Side-chain replacements in a minibinder against acyl carrier protein

The starting design was a helical minibinder of 72 residues that laid its first helix across the target, with its second helix supporting one edge of the interface. The target was an acyl carrier protein from the Terrabacteria group. All structures and outcomes described here were computed with a structural model, so they are plausible predictions that no measurement has confirmed.

Target sequence: MTAEEIFKTMQDLIAEQFAIDAEEITMDSSFVDDLGADSVDLVELVMAMEEEFDVGEIDEEDLAGLKTVRDCVQYLNHKINS

Starting binder sequence: SAEAYQEFRTVYVAVAYYIRRHMGYVFTESERKLIAELEPKLFERFVEEGLSPDEAYDLIYEQVIELIKKNN

A model of the two together, with the target as the first chain:
């Protein structure tokens, strides 16, 4: 999968999990600051990411780095294409 | 500080993730609300008591489990 394909999939997941319009989500969107996610919102998004992309458990160290949509796309790109 | 809060939130999310993923517990909508209200209170303790990340993890886990027990 390309980074663009990963981003488009992430837009759909975030829109579904946070109940917001996918078109409001950019690569630079912060889950907390821009999209208003609480901690459980983030947990459910991570669970959806693991399922959609089949990447296995995201460990605590990696989880700490997932603050923006770009962080997630970069993480997934690394896990999928490496 | 914003840096301290971000450190704390990272631990808070990690505990919630553990409970959700490894214990198989799906939080109710009311529990999500209570968990969101609990976070700033526990952050205040984190700062005031000078807790390590590991100590913060244990505190958060204990408090979230108690919250779940009270609501069930």
């Amino acid at each position: 999968m390309t980074a663009e394909e990963i981003f488009k999939t992430m837009q759909d997941l975030i829109a579904e999990q946070f109940a917001i319009d996918a078109e409001e989500i950019t690569m630079d969107s912060s889950f907390v600051d821009d999209l208003g996610a609480d901690s459980v919102d983030l947990v459910e998004l991570v669970m959806a990411m693991e399922e959609e992309f089949d990447v296995g458990e995201i460990d605590e160290e990696d989880l700490a780095g997932l603050k923006t949509v770009r962080d997630c796309v970069q993480y997934l790109n690394h896990k999928i294409n490496s | 500080s914003a840096e301290a809060y971000q450190e704390f939130r990272t631990v808070y999310v990690a505990v919630a993730y553990y409970i959700r993923r490894h214990m198989g517990y799906v939080f109710t909508e009311s529990e999500r609300k209570l968990i969101a209200e609990l976070e700033p209170k526990l952050f205040e303790r984190f700062v005031e008591e000078g807790l390590s990340p590991d100590e913060a993890y244990d505190l958060i886990y204990e408090q979230v489990i108690e919250l779940i027990k009270k609501n069930n």

On the binder's first helix, Val13 and Tyr17 covered a largely nonpolar patch that included the target's Val43, Val46 and Leu63. The binder's Arg20 and Arg21 formed salt bridges with the target's nearby Glu44, Glu50 and Glu57. From the second helix, Arg32 and Ile35 met the target's Val40. Each step below was compared with the reference, meaning the best design up to that point.

The first step, A16L in the first helix, was predicted to bind better. Alanine had only grazed the target's Val43, whereas leucine rested against the target's Ser39. The longer side chain probably filled space that a methyl group could not, and this design became the reference.

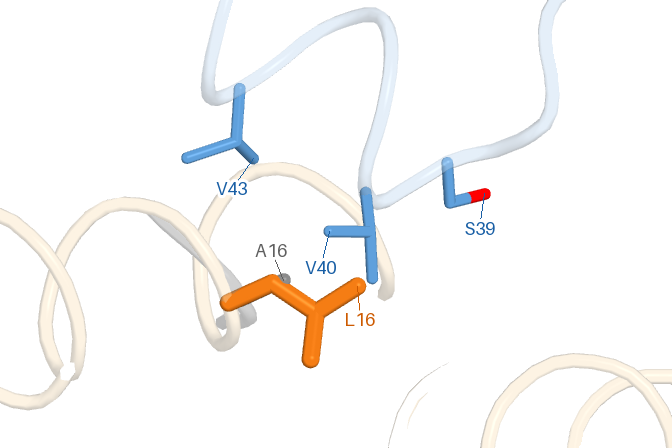
A16L beside the target's Ser39, Val40 and Val43, with the old side chain in gray, the new one in orange and target residues in blue. In every panel, a dashed line is a polar contact in that particular model; the discussion ignores those that don't recur across predictions.

Next came Y17G, and predicted binding was far worse. The tyrosine had lain against the target's Val43, Val46, Glu50, Glu57 and Leu63, with hydrogen bonds to Glu50 and the backbone of Ile58. Glycine kept only a faint contact with Val43. Losing both the ring's coverage and its hydrogen bonds likely explains the drop, and glycine also tends to destabilize helices. Tyr17 stayed.

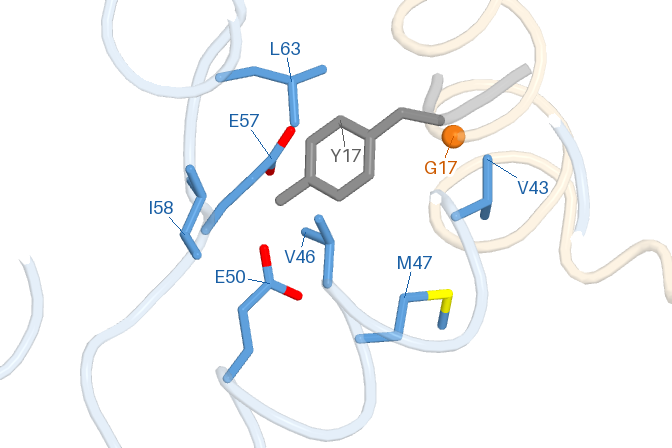
Y17G among target residues including Val43, Val46, Glu50, Ile58 and Leu63.

E39L, in the second helix, left predicted binding about the same and was not kept. The glutamate's hydrogen bond to the target's Ser39 gave way to a marginal leucine contact, which suggests that this bond contributed little.

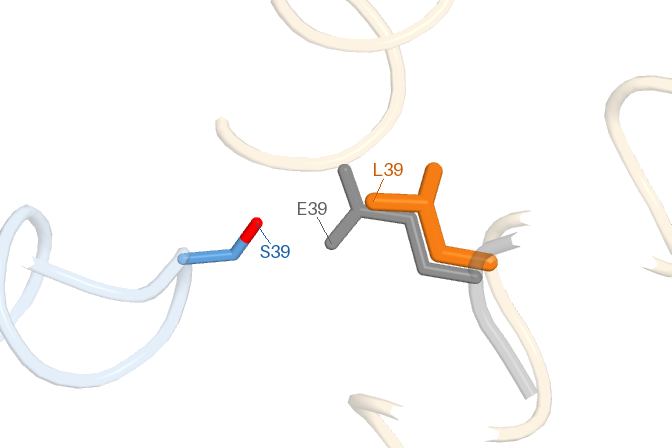
E39L beside the target's Ser39.

With A14M in the first helix, the design was also predicted to bind about as well as the reference. Methionine leaned on the target's Glu60 as alanine had, while the binder's Val13 lost contact with the target's Leu63. The added bulk found no new partner, and alanine remained.

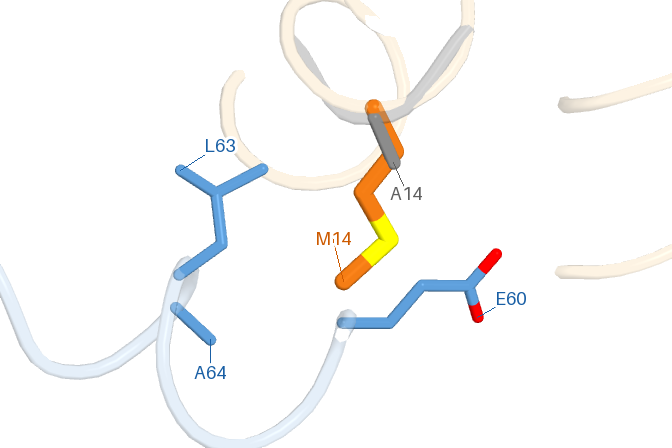
A14M with the target's Glu60, Leu63 and Ala64.

The replacement Y12F made no appreciable difference to predicted binding. Either ring sat against the target's Ser39, so the hydroxyl on this first-helix residue appeared dispensable. The binder's Leu16 picked up a contact with the target's Val40, without evident benefit, and Tyr12 was retained.

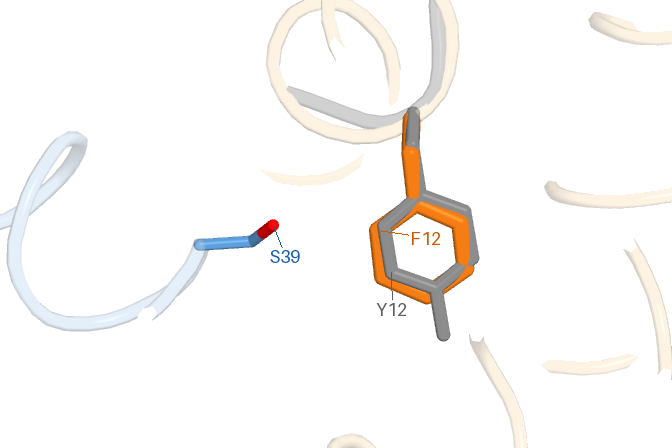
Y12F next to the target's Ser39.

The following step combined Q6V, R21M and Y57D and was predicted to bind far worse. Binder position 6 only skimmed the target's Lys67 with either residue. Methionine at 21 kept the arginine's contact with the target's Met47 but gave up the salt bridge to Glu50 and the contact with Glu57. In the third helix, Asp57 put a negative charge near the target's Glu60, which tyrosine had merely brushed. Lost attraction and added repulsion could both hurt on this acidic surface, but their shares could not be separated. None of the three was kept.

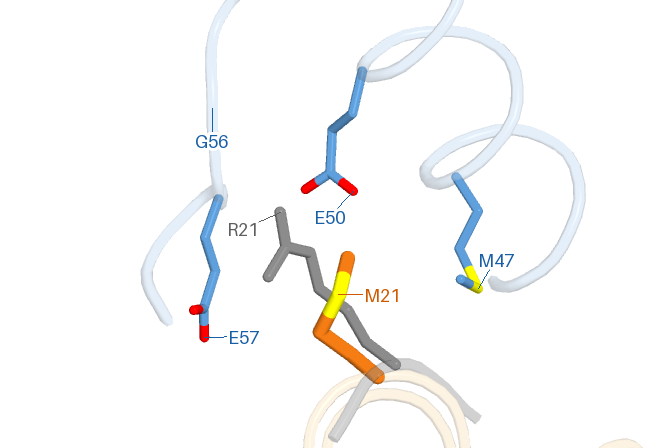
R21M with the target's Met47, Glu50, Gly56 and Glu57.

T10D, in the first helix, gave a design predicted to bind better. Aspartate preserved threonine's contact with the target's Ala64 and added a salt bridge to Lys67, the likely source of the gain. Even an acidic target can offer a local positive charge worth pairing. The new reference carried Asp10 and Leu16.

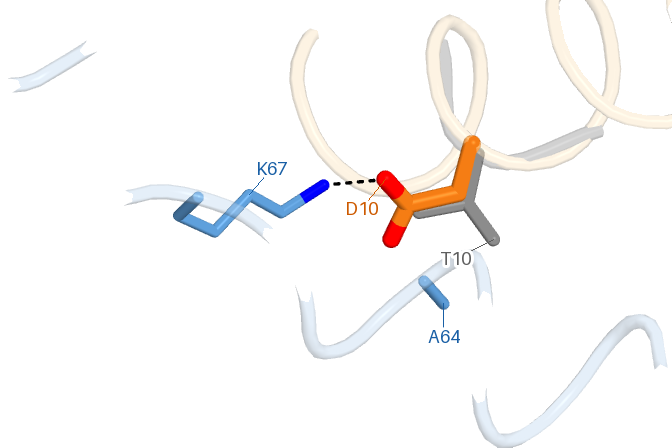
T10D beside the target's Ala64 and Lys67.

Together, R20H, F27Q and Y57N made predicted binding far worse. Histidine at 20 still touched the target's Val43 and Met47, but this shorter, mostly neutral side chain lost the salt bridge to Glu44. The binder's loop residue Phe27 had covered the target's Val40, whereas glutamine hardly reached Val40 or Glu44. Asn57 lost the tyrosine's slight contact with the target's Glu60. The missing charge pair and nonpolar cover were both plausible causes, though neither was tested alone, and the reference stood.

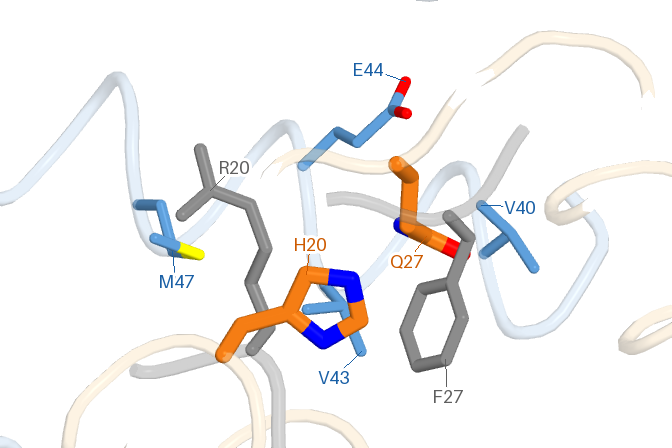
R20H and F27Q with the target's Val40, Val43, Glu44 and Met47.

R9F on its own was predicted to bind much like the reference. From the first helix, arginine had touched the target's Val32, and phenylalanine extended this to Ser39 and Leu42. Meanwhile the binder's Glu39 lost its hydrogen bond to the target's Ser39. The broader contact brought no clear net gain, so the replacement was not adopted at this step.

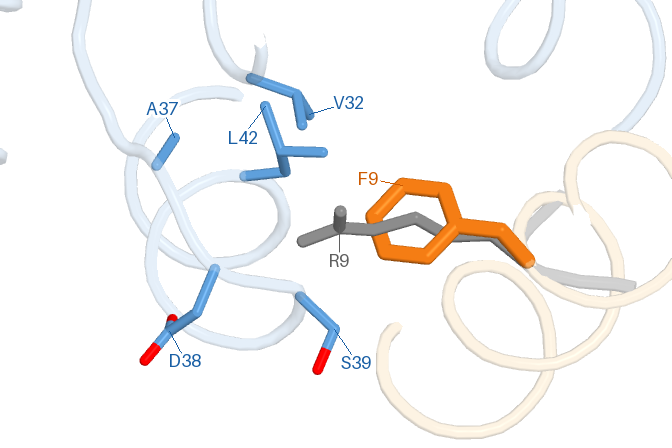
R9F near the target's Val32, Ser39 and Leu42.

Combining R9F with H22D and R32K also left predicted binding about level. Phe9 again met the target's Val32, Ser39 and Leu42. Aspartate at 22 exchanged histidine's hydrogen bond to the target's Glu57 for a like charge close to it. Lysine at 32 stayed against the target's Val40 but lacked arginine's salt bridges to Asp38 and Asp41. The contacts do not explain why these apparent losses cost so little. The reference was unchanged.

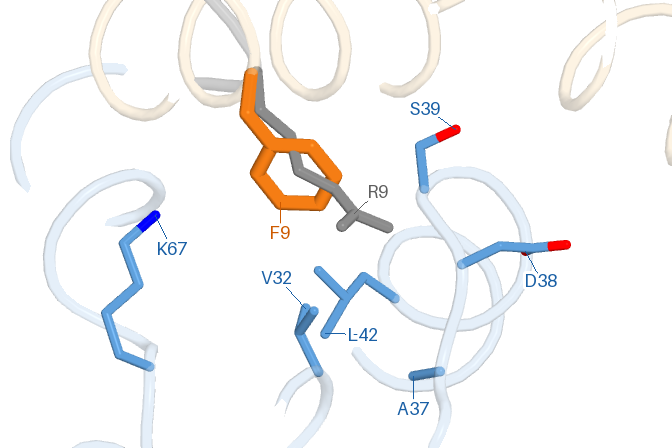
R9F, from the combination with H22D and R32K, with target residues including Val32, Ser39, Leu42 and Lys67.

Y57W was predicted to bind neither better nor worse. Both aromatic side chains, projecting from the third helix, only just reached the target's Glu60. The binder's Tyr17 gained contact with the target's Met47, but the variant did not displace the reference.

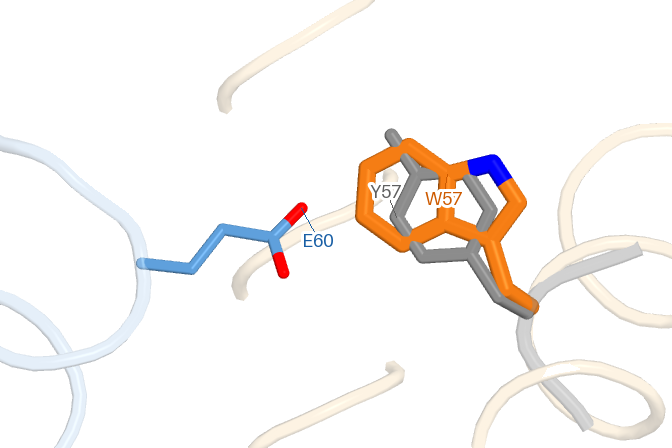
Y57W near the target's Glu60.

The next step joined R9F, A36N and Y57W, and the design was predicted to bind better. Phe9 lay against the target's Val32, Ser39 and Leu42, while Trp57 stayed at the fringe near Glu60. In the second helix, where Ala36 had made no lasting contact, asparagine touched the target's Asp38 and formed a hydrogen bond with it. An amide can donate such a bond to a carboxylate without bringing a negative charge of its own. Because R9F and Y57W had each been neutral alone, Asn36 was a plausible contributor, although the gain may have needed the combination. All three entered the reference.

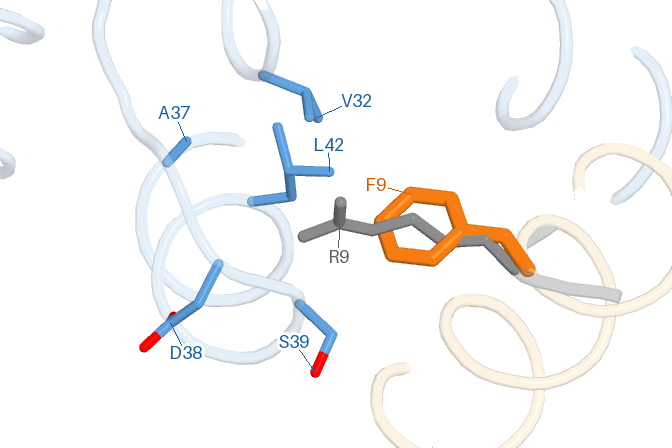
R9F, from the combination with A36N and Y57W, with the target's Val32, Asp38, Ser39 and Leu42.

Repeated on this new reference, E39L again had little effect on predicted binding. The binder's Glu39 was by now only loosely in touch with the target's Ser39, and leucine made no consistent contact, so there was apparently little to lose. Glutamate stayed.

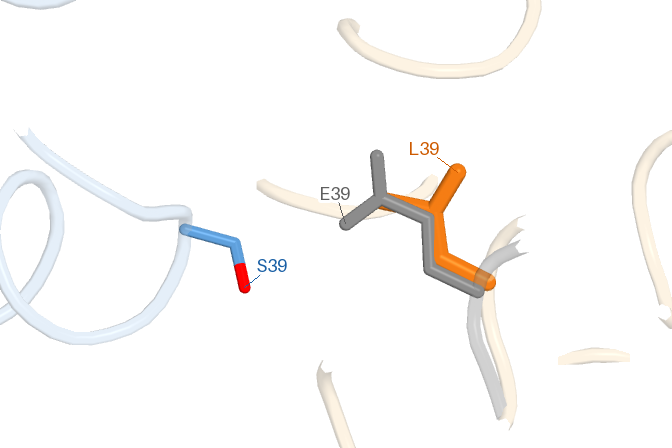
E39L and the target's Ser39.

A variant carrying Y12F, H22D and Y61F was predicted to bind about equally well. Phe12 maintained the contact with the target's Ser39, and position 61 in the binder's third helix had no stable target contact with either ring. Asp22 again traded a hydrogen bond for a like charge near the target's Glu57. This tolerance might reflect exposure to water at the end of the first helix. The set was not carried forward.

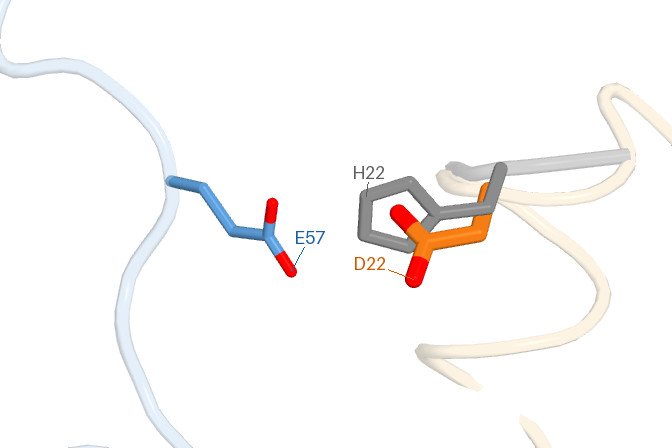
H22D beside the target's Glu57.

With Y17V, N36D and W57Y, predicted binding became far worse. Valine at 17 reached the target's Val43 and Leu63 but lost the ring's wider coverage and the hydrogen bonds to Glu50 and the Ile58 backbone. Asp36 set a negative charge against the target's Asp38, where asparagine had made a hydrogen bond. Tyr57 gained a hydrogen bond to the target's Glu60, which evidently did not compensate. The earlier glycine result made the loss of Tyr17 a likely cause, but repulsion at position 36 may have added to it. The reference was retained.

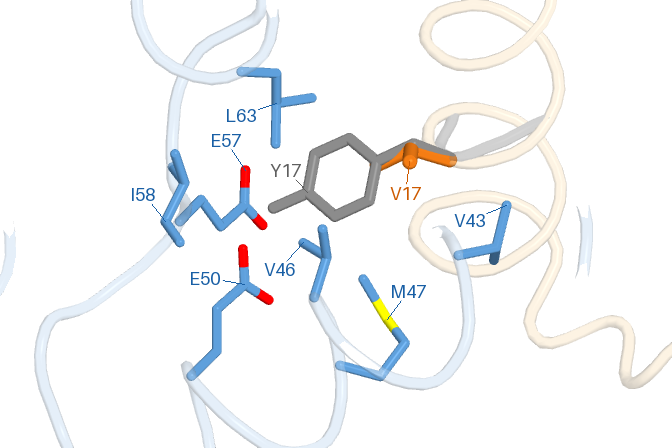
Y17V among target residues including Val43, Met47, Glu50, Ile58 and Leu63.

V26L left the design predicted to bind about the same. Valine, in the loop after the binder's first helix, had no persistent target contact, and leucine came only to the edge of the target's Glu44. That was probably too slight to matter, and valine was kept.

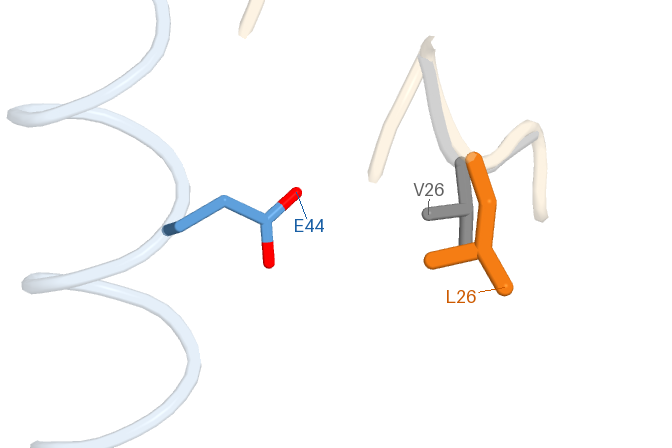
V26L near the target's Glu44.

The best design overall carried R9F, T10D, A16L, A36N and Y57W. It was predicted to bind far better than the starting design, and its interface was modelled with confidence.

Final binder sequence: SAEAYQEFFDVYVAVLYYIRRHMGYVFTESERKLINELEPKLFERFVEEGLSPDEAWDLIYEQVIELIKKNN

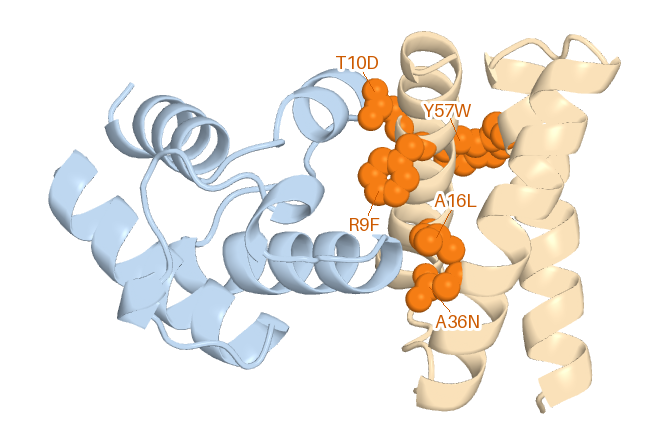
The whole final complex, with the target in pale blue, the binder in pale orange and side chains that differ from the start as orange spheres.

Against this target, the predictions favor a helix that covers the nonpolar patch and matches the charges around it. At its center they favor tyrosine at binder position 17, with its ring against the target's Val46 and Leu63 and hydrogen bonds to Glu50 and the Ile58 backbone. Leucine at 16, against the target's Ser39, and aspartate at 10, paired with the target's Lys67, each helped alone. Combined replacements give less direct support to arginines at 20 and 21 facing the target's glutamates, phenylalanine at 27 over its Val40, and asparagine at 36 beside its Asp38, the last in company with Phe9 and Trp57 on the binder.

Binder positions 12, 14, 22, 26, 32, 39 and 61 tolerated the replacements tried. The predictions argue against a small side chain at 17 and, more tentatively, against removing the positive charges at 20 and 21, making 27 polar, or placing aspartate at 36 or 57 next to the target's own acidic residues.